# Substitutions in a minibinder against the Gag-pol polyprotein of Sesamum latifolium

The target is a sequence from the Gag-pol polyprotein of Sesamum latifolium.

Target sequence: MKEVYAIPDRHTRYVATKEFFRTKMTEGTSVQEHGVKMLSLVEKLEDLKAGFNNDTYVNVILQSLPPSFDPFIVNFNMNGLEKSINELINMLVQYEAMIKKPVSSVLVGEVSTSKAKGKSVRR

Starting minibinder: QSEARRMYREFRRELEKVIAAIDEIPDDDDEGDEDELRGLVRAYQAISKRYARKIRRYRRRRRRRRRQ

A model of the two together, with the target as the first chain:
């Protein structure tokens, strides 16, 4: 039997949907690379007429991230941000760059222990 | 802030259960497997909508407290 287009499309939609919802960011990859992967999955779903609304796409992408992104996700949701997938990925790339900054500046809250100048404003 | 983080952790736990169930459905689809996937995706979306409502209520309470 030749595969009827409806049957291959149904199976293809099934597999693509599972892949989208279960995909997680691979350790050692950048969020930019992960974002490109998630975008390709969304495009696949859209081409198959099996897509979802933007809120679902955003939530699935956010849930695919490791726990180190939890502060970003909480803030994103608490501010009620409405972003396209591309805008979200750009924000995530900026956030990832921020959390990769030198360790000495991360844990002190608003006060830096940097010894560059010793200005009172920085204390 | 701690309430917001607690709300998110509960939301994440609920979604992880749904995602785990999705991951366990066989790739060899049949009619029952596709219906199961559709039901799990609907559950995912329902959990997400419930969280969005909780967030909106939380944001309103914070605005009222600031205006005291």
């Amino acid at each position: 039997m030749k595969e009827v287009y409806a049957i291959p499309d149904r199976h293809t939609r099934y597999v693509a949907t599972k892949e989208f919802f279960r995909t997680k960011m691979t350790e050692g990859t950048s969020v930019q690379e992960h974002g490109v992967k998630m975008l390709s999955l969304v495009e696949k779903l859209e081409d198959l007429k099996a897509g979802f609304n933007n809120d679902t796409y955003v939530n699935v992408i956010l849930q695919s991230l490791p726990p180190s992104f939890d502060p970003f996700i909480v803030n994103f949701n608490m501010n009620g941000l409405e972003k396209s997938i591309n805008e979200l990925i750009n924000m995530l790339v900026q956030y990832e760059a921020m959390i990769k900054k030198p360790v000495s500046s991360v844990l002190v809250g608003e006060v830096s222990t940097s010894k560059a100048k010793g200005k009172s404003v920085r204390r | 802030q701690s309430e917001a983080r607690r709300m998110y952790r509960e939301f994440r736990r609920e979604l992880e259960k749904v995602i785990a169930a999705i991951d366990e459905i066989p790739d060899d689809d049949d009619e029952g497997d596709e219906d199961e996937l559709r039901g799990l995706v609907r559950a995912y979306q329902a959990i997400s909508k419930r969280y969005a409502r909780k967030i909106r209520r939380y944001r309103r309470r914070r605005r009222r407290r600031r205006r005291q």

All structures and effects on binding described here come from computational prediction, not from measurement.

## Helix positions facing target R22, M78 and F21

The first variant changes D to Y at position 23, in the binder's first helix. Versus the baseline, which for now is the starting design, it is predicted to be the weaker binder. D23 rests against target R22 and forms a salt bridge with it. Tyrosine still touches R22 and makes a backbone hydrogen bond to it, but has no negative charge to offer. Losing the charge pair is the likely cost, and D23 stays.

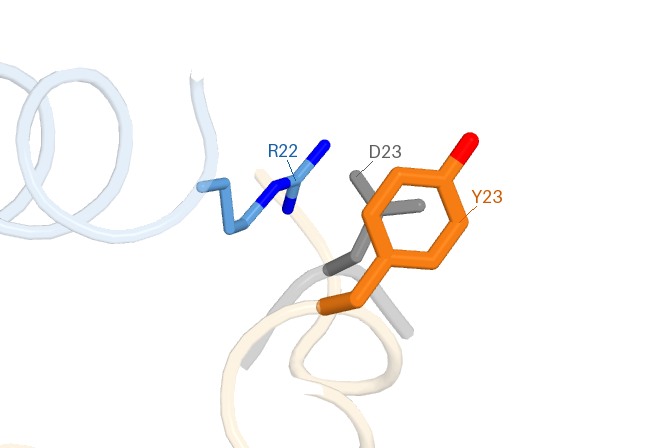
Binder D to Y at position 23 beside target R22, with the old side chain in gray, the new one in orange and target residues in blue. In every panel, a dashed line is a polar contact in that particular model; the description keeps to bonds found in a majority of the models.

With I to F at position 55, in the second helix, the complex is predicted to form about as readily as before. I55 lies against target M78, and the larger ring reaches target N77 as well. Binder Y51 loses its own contact with N77, however, so one contact may simply replace another. The baseline is unchanged.

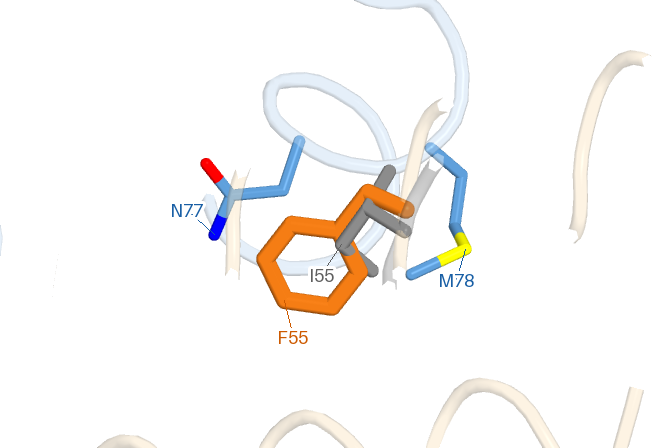
Binder I to F at position 55, with target N77 and M78.

As long as V to F at position 41 is included, the binder is expected to underperform the baseline by a wide margin. V41, in the second helix, sits against the target's aromatic F21 and F52. Phenylalanine keeps these partners and adds target T17, while binder D29 in the loop loses its hold on target H11 and Y14. The site probably suits a small hydrophobic side chain, with a ring forcing the surrounding interface to adjust. V41 is retained.

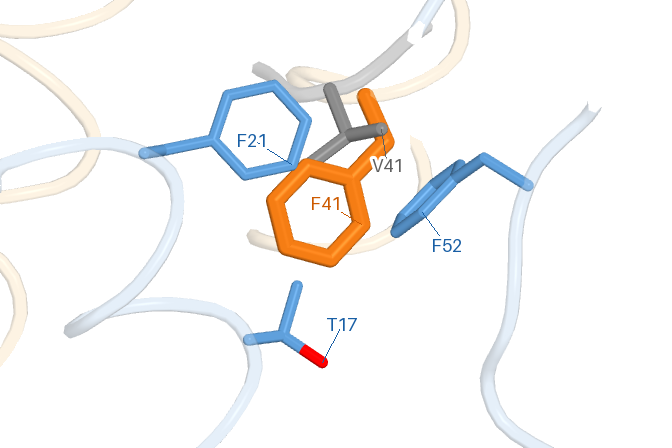
Binder V to F at position 41, with target T17, F21 and F52.

## The first helix and the loop

Changing I to D at position 19, in the first helix, lowers predicted binding. I19 only grazes target F21 and R22. Aspartate gains a salt bridge with target K24, but binder I22 slips off target K18, and binder Y44 loses its hydrogen bond to the backbone of target V60. A charge beside the hydrophobic F21 may cost more than the new pair returns, and the substitution is dropped.

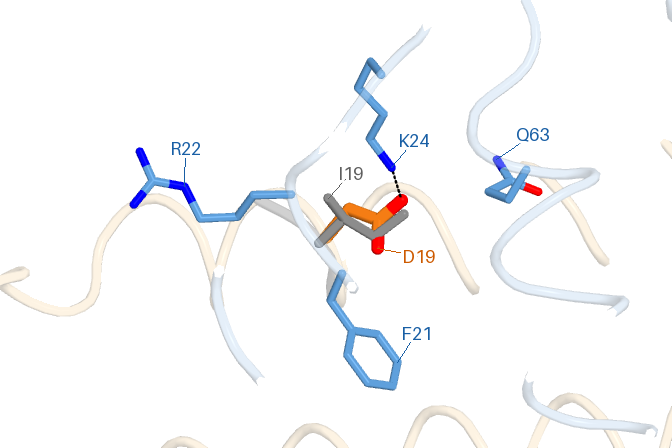
Binder I to D at position 19, with target F21, R22, K24 and Q63.

The variant with I to N at position 25, in the loop, performs worse than the baseline in the prediction. I25 leans on target Y14 and makes a backbone hydrogen bond to target K18. Asparagine preserves these interactions and adds hydrogen bonds to Y14, although binder D29 again loses target H11 and Y14. Polar groups give up bonds to water when they enter an interface, which may explain why the added bonds do not pay. I25 stays.

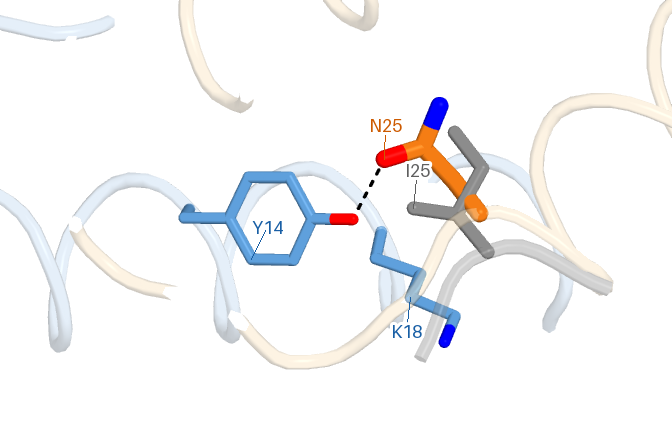
Binder I to N at position 25, with target Y14 and K18.

Next comes L to S at position 15, in the first helix. This binder is predicted to bind about as strongly as the baseline. Leucine presses against target Q63, whereas the small serine hydrogen-bonds to it, and binder R12 also comes into contact with Q63. Glutamine offers both a short hydrocarbon stretch and a polar amide, so either kind of partner seems acceptable. The baseline keeps L15.

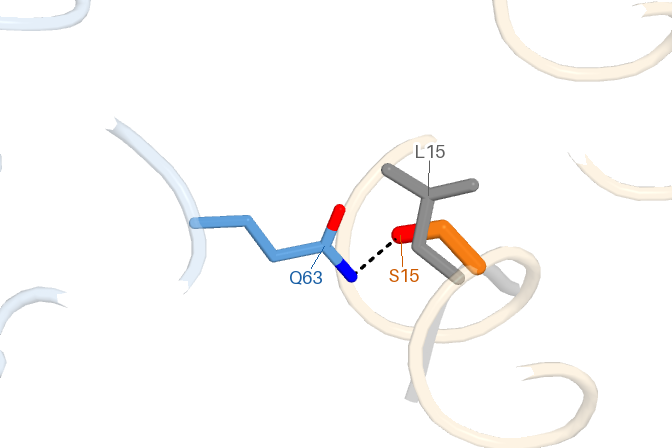
Binder L to S at position 15, with target Q63.

Versus the baseline, the variant with I to L at position 25 is predicted to be the stronger binder. Leucine keeps the backbone hydrogen bond to target K18 but loses isoleucine's close contact with target Y14. Binder E34 meanwhile moves its salt bridge from target R10 to target R13. These contacts do not explain the gain. Set beside asparagine, the result suggests a preference for a hydrophobic side chain whose shape also matters, since leucine branches farther from the backbone than isoleucine. This variant becomes the baseline.

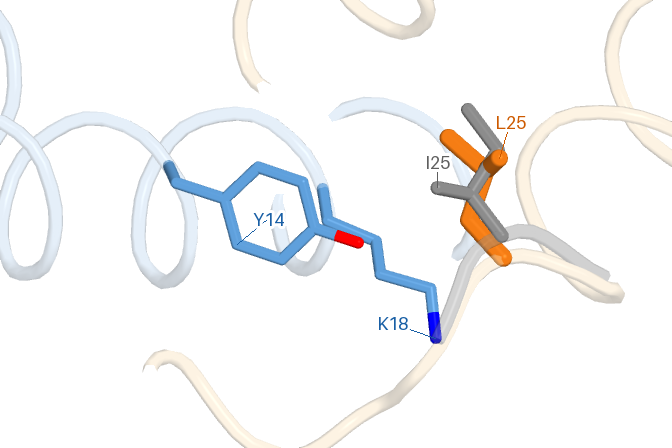
Binder I to L at position 25, with target Y14 and K18.

## Helix positions facing target D70, Y14 and V60

With both Y to H at position 8 and R to A at position 59, the complex is predicted to form about as readily as the baseline's. In the first helix, Y8 hydrogen-bonds to target Q63 and covers target D70, I73 and V74. Histidine covers the same patch but bonds to D70 instead. In the second helix, alanine gives up R59's hydrogen bond to the backbone of target M78 and simply rests against that residue. Both substitutions may be neutral, or their effects may cancel. Neither is adopted here.

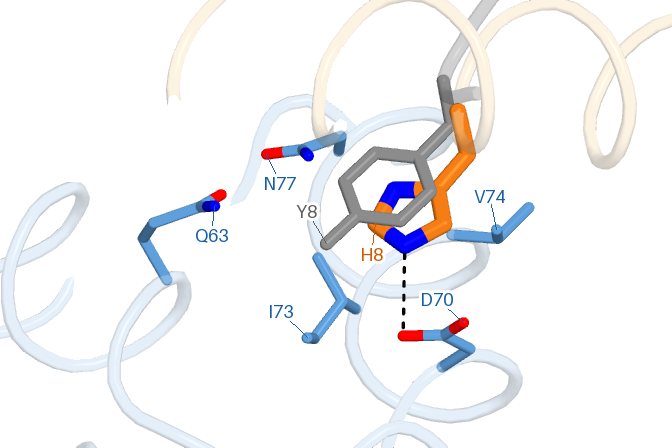
Binder Y to H at position 8, with target Q63, D70, I73, V74 and N77.

If L to F at position 37 is included, the binder is expected to underperform the baseline. L37, in the second helix, nestles against target Y14, T17 and K18, and phenylalanine touches the same residues. Elsewhere, salt bridges rearrange and binder Y8 loses its bond to target Q63. The contacts give no clear cause, though a broad, rigid ring may fit this site less well than leucine. L37 stays.

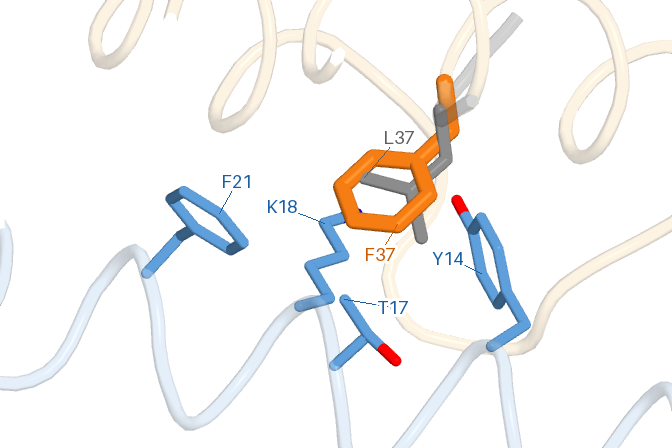
Binder L to F at position 37, with target Y14, T17, K18 and F21.

Changing Y to F at position 44, also in the second helix, keeps predicted binding steady. Y44 lies across target F21 and V60 and hydrogen-bonds to the backbone of target N59 and V60. Phenylalanine lacks the hydroxyl and loses those bonds, but its ring contacts F21, N59, V60 and Q63 on the target. The ring therefore appears to matter more than the hydroxyl. With no gain, the baseline keeps Y44.

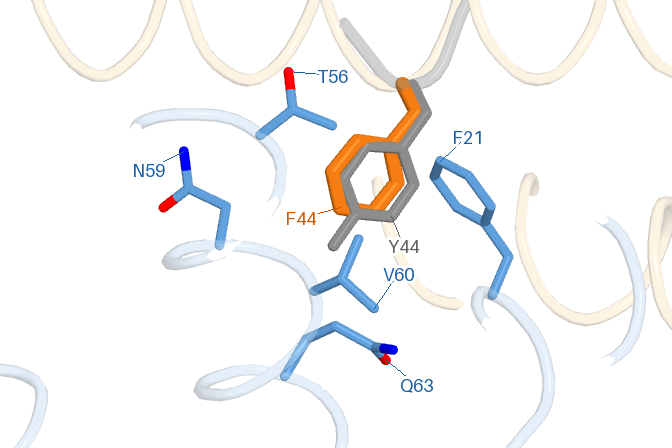
Binder Y to F at position 44, with target F21, T56, N59, V60 and Q63.

The variant with Y to P at position 44 performs far worse than the baseline in the prediction. Proline touches only target F21, giving up both the contact with V60 and the bonds to the target backbone. The neighboring binder Q45 also loses its hydrogen bond to target T56. Since phenylalanine manages without tyrosine's bonds, the likely causes are the missing ring and proline's tendency to distort a helix. This variant cannot separate those causes, and it is discarded.

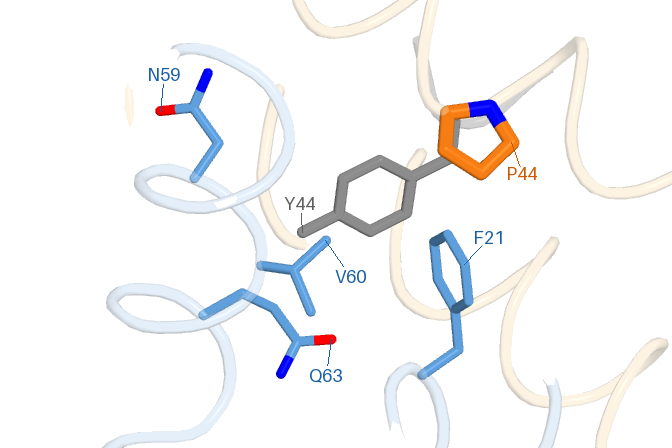
Binder Y to P at position 44, with target F21, N59, V60 and Q63.

The following variant carries L to N at position 37. It is predicted to bind much more weakly than the baseline. Of leucine's target partners Y14, T17 and K18, asparagine retains only Y14. Its polar amide is probably a poor match for the ring, methyl group and hydrocarbon chain that these residues present. Together with the phenylalanine result, this points to a medium-sized hydrophobic side chain, and L37 remains.

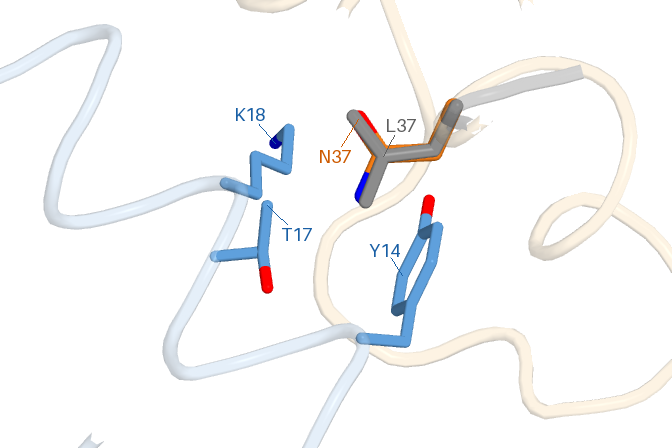
Binder L to N at position 37, with target Y14, T17 and K18.

Versus the baseline, the variant combining R to A at position 12 with L to F at position 37 is predicted to be the weaker binder. R12, in the first helix, forms a salt bridge with target D70 and a hydrogen bond to the backbone of target L65. Alanine loses both and merely brushes target Q63. F37 again contacts target Y14, T17 and K18. Because F37 alone already lowers predicted binding, the loss cannot be assigned to the missing arginine. Neither substitution is kept.

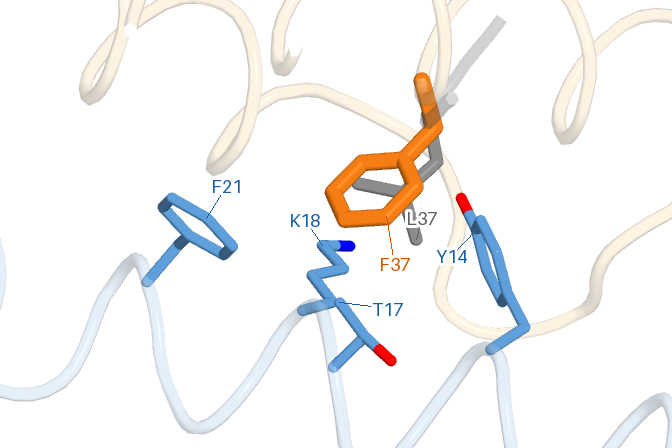
Binder L to F at position 37, with target Y14, T17, K18 and F21.

## The surface around target Q63 and its flanks

With I to L at position 19, the complex is predicted to form about as readily as before. Isoleucine is only loosely in touch with target F21, R22, K24 and Q63. Leucine settles against F21, while binder I22 loses contact with target K18. Unlike aspartate, leucine preserves the hydrophobic character of the position, which may be why it is tolerated. The baseline keeps I19.

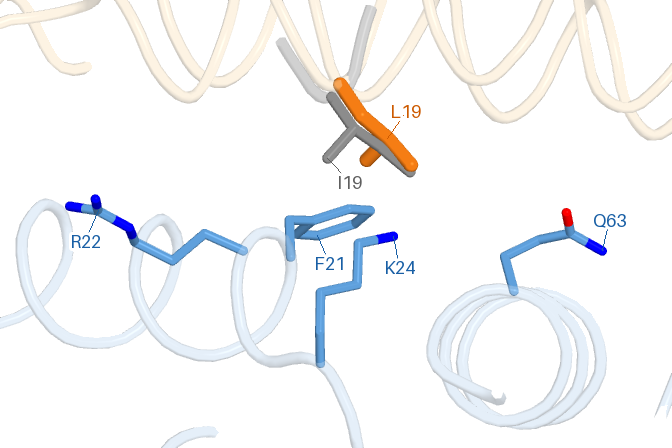
Binder I to L at position 19, with target F21, R22, K24 and Q63.

As long as Y to H at position 8 and I to F at position 55 are both included, the binder is expected to outbind the baseline. H8 trades tyrosine's hydrogen bond with target Q63 for one with target D70, and still covers D70, I73 and V74. F55 spans target N77 and M78, while binder Y51 lets go of N77. Binder M7 now reaches M78, and binder R12 and E16 gain hydrogen bonds to Q63, suggesting that the first helix seats a little differently.

Neither substitution can take the credit alone. F55 was neutral in the starting design, before L25 was present, and H8 was neutral when paired with A59. Both are carried into the new baseline, alongside L25.

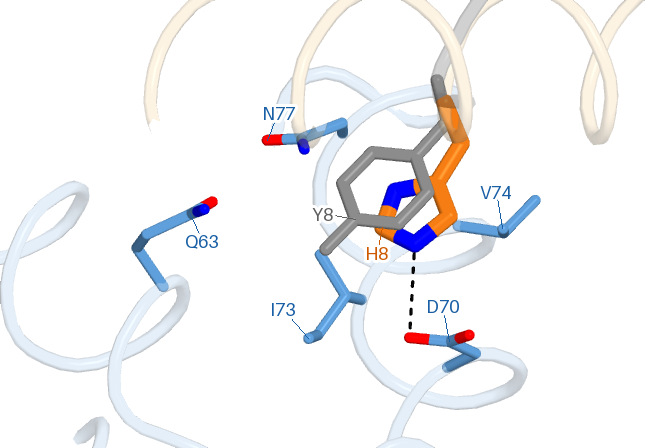
Binder Y to H at position 8, with target Q63, D70, I73, V74 and N77.

Combining E to D at position 16 with Y to F at position 44 keeps predicted binding steady. In the first helix, the shorter aspartate preserves E16's salt bridge with target K24 and its hydrogen bond to target Q63. F44 again loses the bonds to the target backbone but lies against target F21, N59 and V60. Keeping an acid at one position and a ring at the other seems sufficient. The baseline is unchanged.

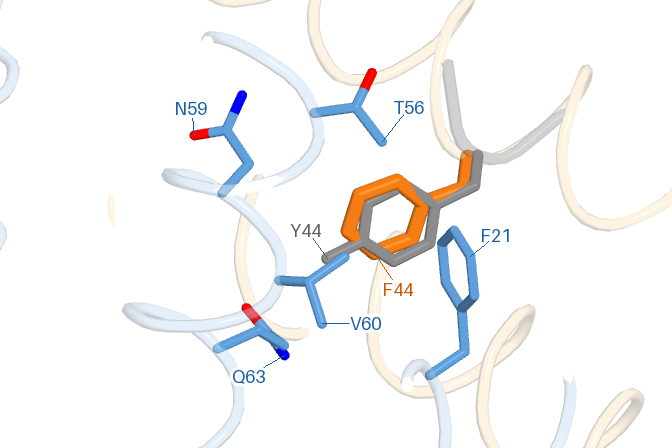
Binder Y to F at position 44, with target F21, T56, N59, V60 and Q63.

The variant with R to H at position 12 performs on par with the baseline in the prediction. R12 forms a salt bridge with target D70 and hydrogen bonds with target Q63 and L65. Histidine loses D70 and L65, but rests against Q63 and hydrogen-bonds to it. The salt bridge thus appears replaceable, at least when binder H8 already engages D70. R12 stays.

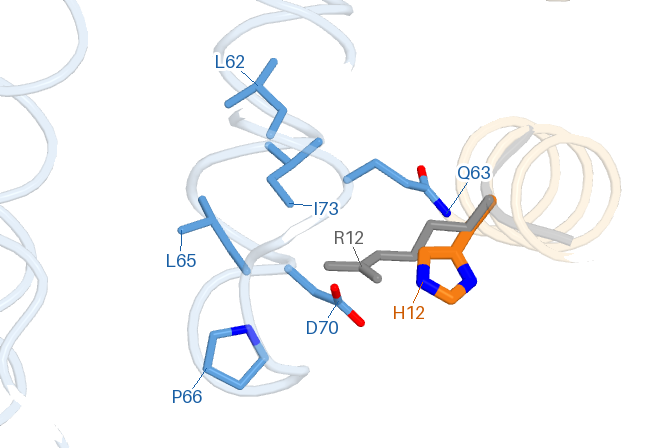
Binder R to H at position 12, with target L62, Q63, L65, P66, D70 and I73.

## The complete interface

The best design overall carries Y to H at position 8, I to L at position 25 and I to F at position 55. It is predicted to bind better than the starting design, and its interface is modelled with confidence.

Final minibinder: QSEARRMHREFRRELEKVIAAIDELPDDDDEGDEDELRGLVRAYQAISKRYARKFRRYRRRRRRRRRQ

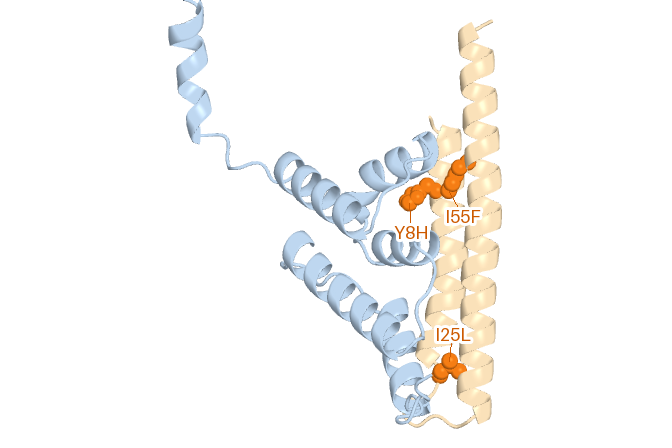
The whole final complex, with the target in pale blue, the binder in pale orange and the side chains that differ from the start as orange spheres.

The predictions favor a binder whose second helix closely fits the target surface formed by Y14, T17, F21, F52 and V60. The binder positions most sensitive to substitution lie here, and they call for leucine at 37, a small hydrophobic residue such as valine at 41, and an aromatic ring at 44, with or without a hydroxyl.

Around this core, the predictions favor leucine at binder position 25 beside target Y14 and K18, an acid at 23 facing target R22, and a hydrophobic residue at 19. They also favor histidine at 8, against target D70, I73 and V74, together with phenylalanine at 55, against target N77 and M78. Binder positions 12, 15 and 16, near target Q63, tolerate histidine, serine and aspartate respectively.

The substitutions to avoid, on these predictions, are a bulky ring at 37 or 41, proline at 44, a small polar or charged side chain at 19, 25 or 37, and removal of the charge at 23. Added contacts alone are a poor guide, because several variants gain them and still lose predicted binding.